# Mutating a nanobody against a bacterial GIY-YIG nuclease family protein

The target is a bacterial protein of the GIY-YIG nuclease family, possibly a single domain of it. The binder is a 113-residue nanobody (VHH). All structures and binding outcomes here are computed, not measured.

Target: MALKSEVILLTHRLKKSENLTKSEQFQTYQLYIKISHDLFLTIGQLGQFCFPAGLYIYTGSAKRSMDKRLTRHLAPNKKLRWHIDYLLNNPCAKIIDIKKYKATECQVNAGTNGRIIVPGFGASDCRAGCGSHLKYCSLQQEC

Starting design: EVQLVESGGGVVQPGGSLRLSCVASRIDYYSYRMAWYRQTPGNQRDWLATILLSGWKVYADSVKGRFTVSRDNAKNTVYLQMNSLRPEDTALYYCRDDINDYWGQGTLVTVSS

Here is the predicted structure of the unmutated complex.
Amino acid sequence: MALKSEVILLTHRLKKSENLTKSEQFQTYQLYIKISHDLFLTIGQLGQFCFPAGLYIYTGSAKRSMDKRLTRHLAPNKKLRWHIDYLLNNPCAKIIDIKKYKATECQVNAGTNGRIIVPGFGASDCRAGCGSHLKYCSLQQEC
Amino acid sequence: EVQLVESGGGVVQPGGSLRLSCVASRIDYYSYRMAWYRQTPGNQRDWLATILLSGWKVYADSVKGRFTVSRDNAKNTVYLQMNSLRPEDTALYYCRDDINDYWGQGTLVTVSS
Repeated sequence: MALKSEVILLTHRLKKSENLTKSEQFQTYQLYIKISHDLFLTIGQLGQFCFPAGLYIYTGSAKRSMDKRLTRHLAPNKKLRWHIDYLLNNPCAKIIDIKKYKATECQVNAGTNGRIIVPGFGASDCRAGCGSHLKYCSLQQEC
Repeated sequence: EVQLVESGGGVVQPGGSLRLSCVASRIDYYSYRMAWYRQTPGNQRDWLATILLSGWKVYADSVKGRFTVSRDNAKNTVYLQMNSLRPEDTALYYCRDDINDYWGQGTLVTVSS
């Protein structure tokens, strides 16, 4: 059950992130994902990982058809293609908000606070040394 | 705890419109992710639309262009506007809190001439 204080904190994080990127031409997006229970998942060829419950922020990019990409992430029933698909395939992992950015994927990810749970997640084409494009924070901590 | 209550169902002719509402029982409760489903006898519930707290929306192909989901966060209410209704839209319509797995009791929509 989401407590009022948790909702207020998560809503504030969502609003704050939006204020950092004011752009008319978007290339980068973030998925804000709530994981309701600790999970143990296989993420493609990266291996198996324990995902503690809490808030996760995935940073990705789309040069064309960003809204179609985002619609795909939100929709049920899709084929596994990207690392993010292995996470979202679990019913305990749900997108709760989406933000768009003009800055590059690596710039946005570098500005995103949180721990790395899955090294290499969504970062196969990253040249900035980000480590992972999925960041974790507990619901009790601000990212 | 939290109850979801749907309303606005009824009998309507083909081509008609109805607006469904889904109200959460607690004023201090915010649902990050709400969805609409429908069910006909003998079948599983079909997903129709999802709306996030921020207003982001996605629709099933079967209702895209005819149905619109919206929300009024101050009233803790989610809406489904159904236009150009067809006999195959006849079903029991449910709202769901996708995060906490709460379901409403459903509201019946019947489309017949």

Residues are numbered sequentially along each chain, not by an antibody scheme. Each variant is compared with the template, the best design up to that point.

The starting nanobody sits across a target strand (K94 to I98) and the helical surfaces beside it. In CDR1, Y30 and Y32 lie against target V7, and R33 reaches the target backbone. In CDR2, L52 covers the strand, S54 hydrogen-bonds to target D97, and W56 and V58 meet the helix bearing target L74. Framework W47 rests on target P76. CDR3 touches target K34, K94 and I96, as well as the N-terminal M1.

## 1. R33G

R33G, in CDR1, gives a large predicted loss. In the template, R33 hydrogen-bonds to the backbone of target L74 and I95 and lies against target K94, despite their shared positive charge. Glycine has no side chain to do any of this, and the variant cannot be placed on the target with confidence. The arginine may be an anchor, though glycine could also loosen the loop.

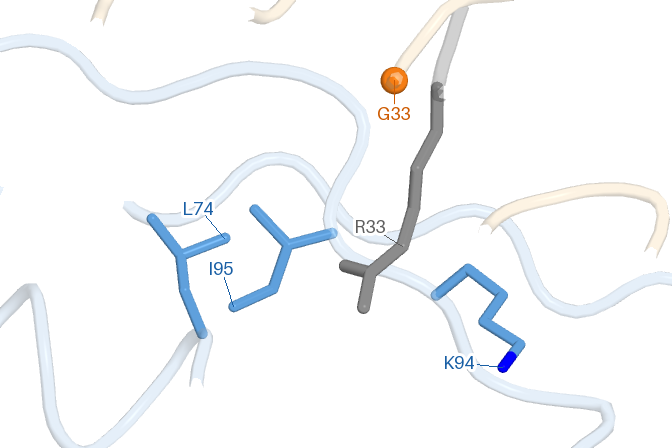
R33G beside target L74, K94 and I95, with the old side chain gray, the new one orange and target residues blue. Here and below, any dashes link polar atoms that lie close in one sampled model; some don't hold up in repeat predictions, and the text doesn't count them.

## 2. R33K

The conservative CDR1 mutation R33K also brings a large predicted loss, with no reliable pose. Lysine keeps the positive charge and much of the length, so these are evidently not enough. Arginine's flat guanidinium group donates hydrogen bonds from several nitrogens, and can probably bridge the backbone of target L74 and I95 in a way that a single amino group cannot.

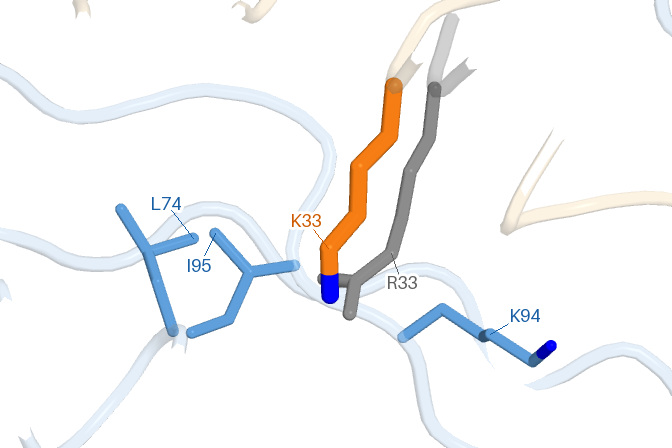
R33K with target L74, K94 and I95.

## 3. R33K/L53R/N100I

Combining R33K in CDR1, L53R in CDR2 and N100I in CDR3 produces a large predicted loss. In the template, binder L53 only grazes target T11, and N100 lies against target M1. The variant has no trustworthy pose from which to read new contacts. R33K alone already has this effect, so all that can be said of the other two mutations is that they do not rescue it.

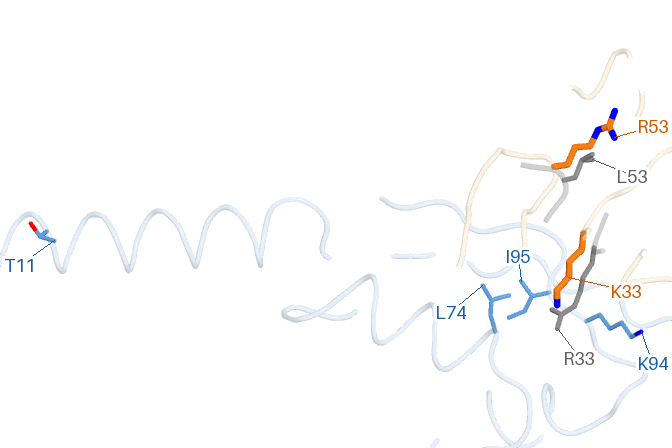
R33K and L53R with target T11, L74, K94 and I95.

## 4. R33N

With R33N in CDR1, the predicted loss is again large and the placement uncertain. Asparagine can donate hydrogen bonds and removes the like charge next to target K94, but it is probably too short to span target L74 and I95. Together, glycine, lysine and asparagine suggest that the position needs both the reach and the head group of arginine.

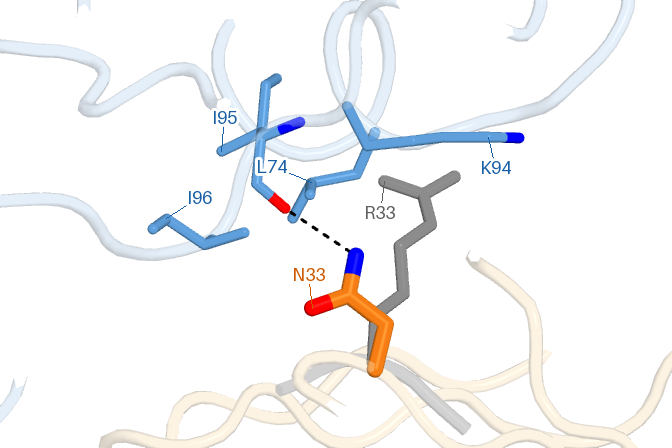
R33N with target L74, K94, I95 and I96.

## 5. V58G

V58G, in CDR2, yields a predicted gain. Valine sits against target T71 and L74 on the helix, whereas glycine only brushes them. Framework W47 now reaches target T71, while binder L52 loses target L74 and binder I99 loses target K34 and I96.

One reading is that the branched valine crowds the helix and its removal lets the nanobody settle differently. With contacts both lost and gained, that remains an inference. V58G is carried into the template.

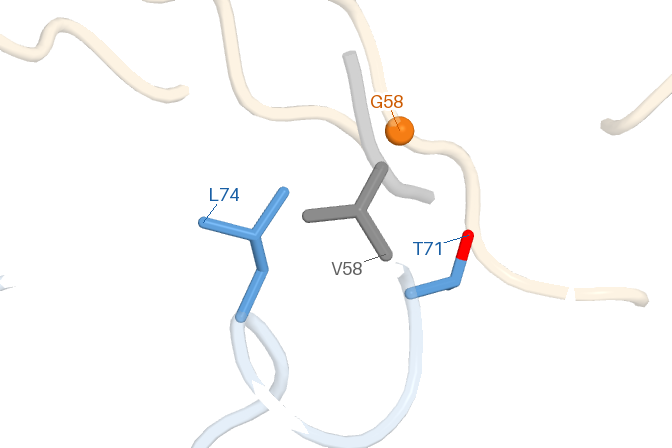
V58G with target T71 and L74.

## 6. Y29H/L52F

Y29H in CDR1 and L52F in CDR2 together give a predicted loss. Binder Y29 has only a glancing contact with target A2, and histidine holds no lasting one. L52 covers target I96, D97 and I98, and the larger phenylalanine adds target L74 and I95.

The pose shifts, however. In CDR3, binder D98 and I99 gain backbone hydrogen bonds with target K94, and D101 forms a salt bridge to it. In CDR1, Y30 leaves target K4 and V7, and Y32 leaves target L10. The ring may push the nanobody out of its seat, but neither mutation is tested alone. The added contacts do not make a better design.

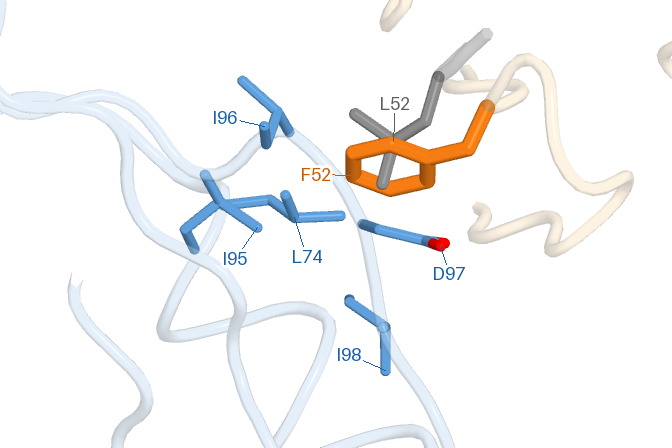
L52F with target L74, I95, I96, D97 and I98.

## 7. G58A

G58A, in CDR2, leaves predicted binding about the same. The methyl group restores contact with target T71 and L74. Meanwhile binder W47 gives up target T71, and W56 trades target L74 for K100. There appears to be room for a methyl beside this helix, although the bulkier valine fares worse. The template keeps glycine.

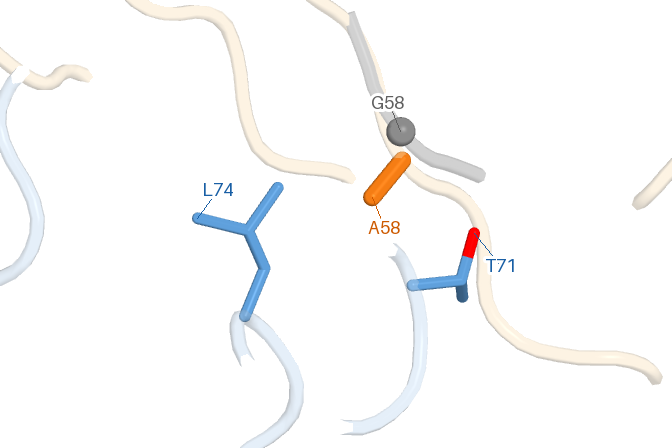
G58A with target T71 and L74.

## 8. S31P/Y32L

A predicted gain follows from the CDR1 pair S31P/Y32L. Neither serine nor proline at position 31 makes steady contact with the target. Y32 hydrogen-bonds to the backbone of target E6 and lies against target V7, L10, K34 and I96. Leucine keeps L10, K34 and I96 and adds target A2, giving up V7 and the hydrogen bond. Binder Y30 also loses target K4.

A compact aliphatic side chain may suit the hydrophobic patch at target L10 and I96, and proline may stiffen the loop. The credit cannot be divided between them, and both enter the template.

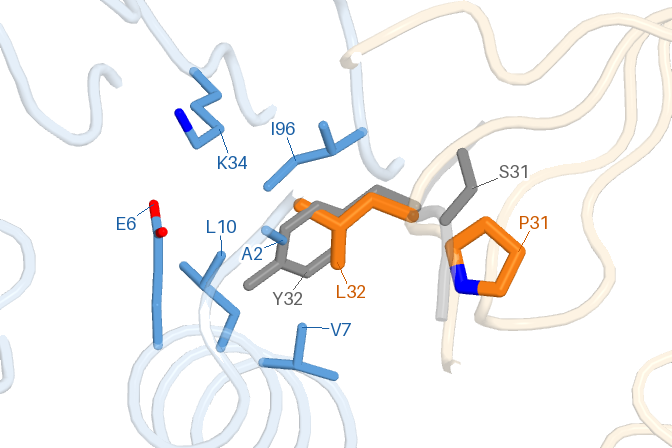
S31P and Y32L with target A2, E6, V7, L10, K34 and I96.

## 9. Y29T

Y29T, in CDR1, makes no appreciable difference to predicted binding. The tyrosine has no consistent target contact in this template, while threonine touches target I8. That small contact at the edge of the interface seems to add little, and Y29 stays.

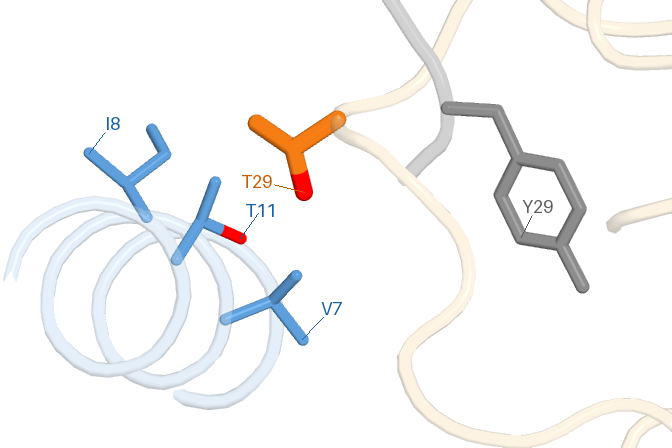
Y29T with target V7, I8 and T11, the old binder overlaid on the new pose.

## 10. Y30P/K57T/I99V

Y30P in CDR1, K57T in CDR2 and I99V in CDR3 combine for a predicted gain. Proline gives up the contact between binder Y30 and target V7. Position 57 stays clear of the target as either lysine or threonine. At position 99, isoleucine lies against target K94, while the shorter valine lies against target K34.

These contacts do not explain the gain. Consecutive prolines may help fix the shape of CDR1, and removing a lysine may ease repulsion from a site with several lysines of its own. No variant separates the effects, and all three mutations are carried forward.

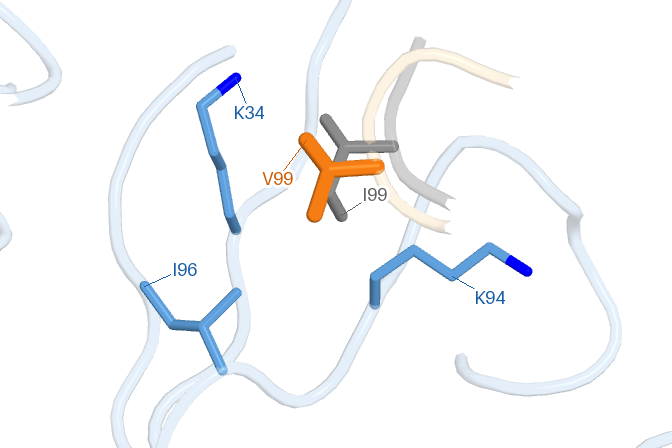
I99V with target K34, K94 and I96.

## 11. D28T

Predicted binding is essentially unchanged by D28T in CDR1. Neither residue holds a steady contact with the target. Although D28 touches target K4 in the starting design, its negative charge appears dispensable in the present template. The mutation is not kept.

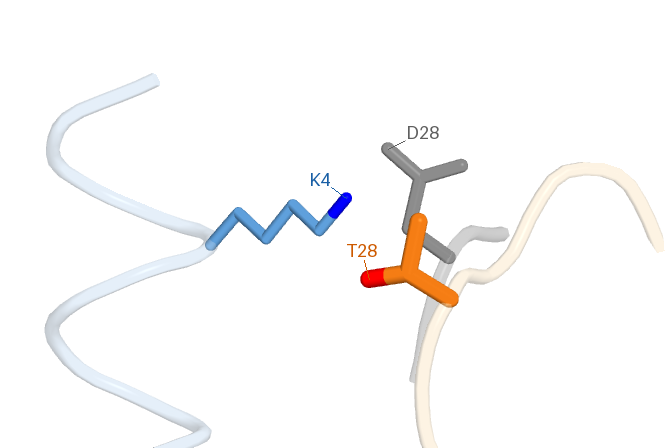
D28T with target K4.

## 12. Y29W/R33W/N100L

Y29W and R33W in CDR1, with N100L in CDR3, cause a large predicted loss. In this template, binder Y29 rests on target V7, N100 skims target M1 and A2, and R33 still bonds to the backbone of target L74 and I95. The variant yields no dependable pose.

R33W is the likeliest cause, since a rigid indole cannot copy arginine's hydrogen bonds and every other replacement there also brings a large predicted loss. The two accompanying mutations may contribute as well.

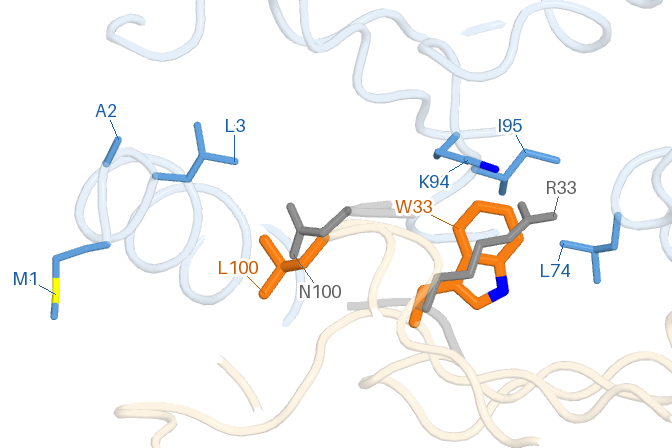
R33W and N100L with target M1, A2, L3, L74, K94 and I95.

## 13. Y102H

For Y102H, in CDR3, the prediction shows neither gain nor loss. Tyrosine makes only faint contact with target M1, and the smaller, more polar histidine makes none that persists. Chain ends are often mobile, so this contact may be worth little. The template retains Y102.

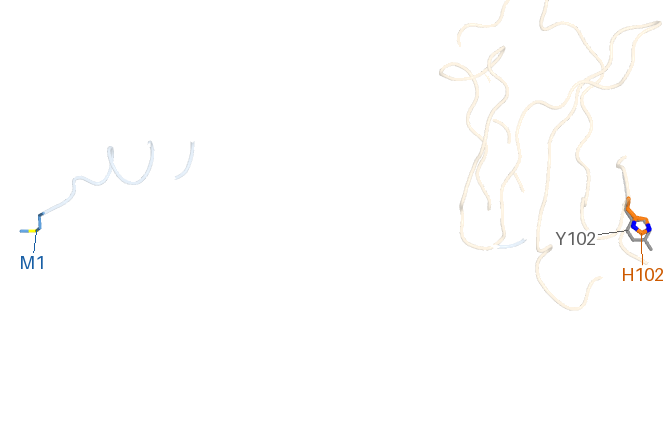
Y102H with target M1.

## 14. Y102F

Y102F, at the same CDR3 position, is level with the template in predicted binding. Phenylalanine keeps the ring, drops the hydroxyl and also loses the faint contact with target M1. Taken with histidine, this suggests that neither the hydroxyl nor that contact matters much. The template is unchanged.

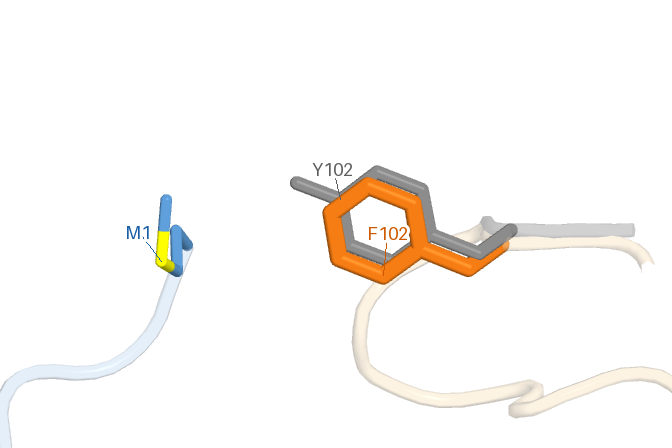
Y102F with target M1.

## 15. T50M/G58S

The CDR2 pair T50M/G58S results in a predicted loss. Methionine presses against target L74, which T50 only brushes, while serine loses glycine's light contact with target T71 and L74. Binder L53 gains contact with target L10 and D97 and a backbone-to-backbone hydrogen bond with target I96. However, R33 loses its hydrogen bond to target L74 and moves away from target K94, and W47 leaves target A75.

Methionine may crowd the arginine away from target L74, which would fit the sensitivity of position 33. A contribution from serine cannot be excluded, and neither mutation is kept.

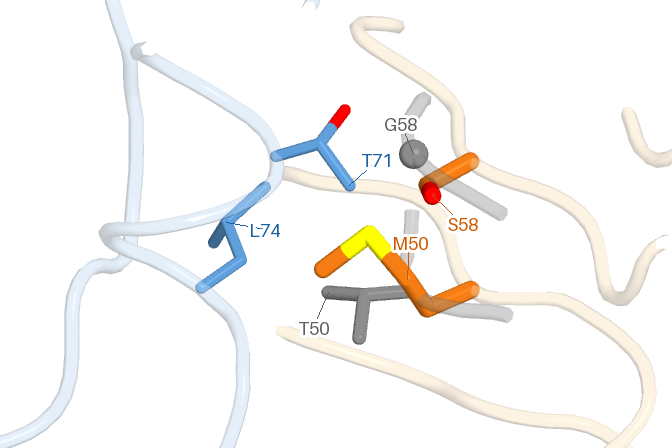
T50M and G58S with target T71 and L74.

## The best design

The best design is variant 10, carrying Y30P/S31P/Y32L/K57T/V58G/I99V. It shows a large predicted gain over the starting design, and its interface is modelled with confidence.

Final design: EVQLVESGGGVVQPGGSLRLSCVASRIDYPPLRMAWYRQTPGNQRDWLATILLSGWTGYADSVKGRFTVSRDNAKNTVYLQMNSLRPEDTALYYCRDDVNDYWGQGTLVTVSS

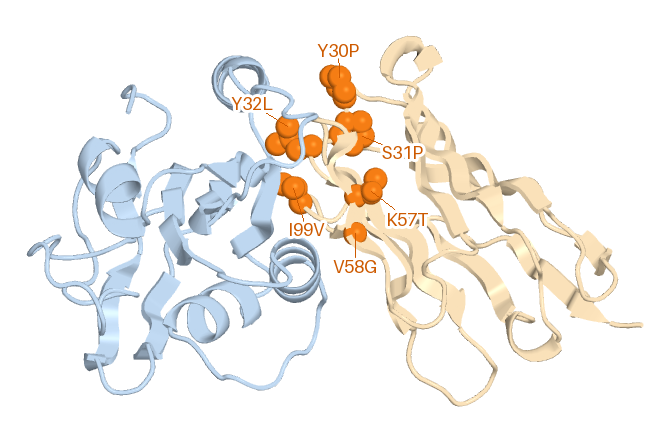
The whole final complex, with the target pale blue, the binder pale orange and side chains that differ from the start as orange spheres.

## What this target wants from a binder

Above all, the predictions favor arginine at binder position 33, hydrogen-bonded to the backbone of target L74 and I95, even with the like charges of target K94 nearby. Around it they favor a largely hydrophobic surface. Binder L32 meets target I96, L52 covers the strand from I95 to I98, W56 lies on L70, L74 and I98, W47 on A75 and P76, and V99 against K34. Binder S54 adds a hydrogen bond to target D97. Of these, W47, S54 and W56 are never mutated, so only the modelled contacts support their roles.

Position 58 does best with a very small residue, glycine or alanine, beside target T71 and L74. Prolines at 30 and 31 and threonine at 57 are favored only as parts of combinations, as are L32 and V99. Positions 28, 29 and 102 tolerate the single mutations tried.

The predictions argue against replacing R33, even with lysine, and against valine at 58. More tentatively, they disfavor extra bulk at 50 or 52, where added contacts come with the loss of existing ones elsewhere.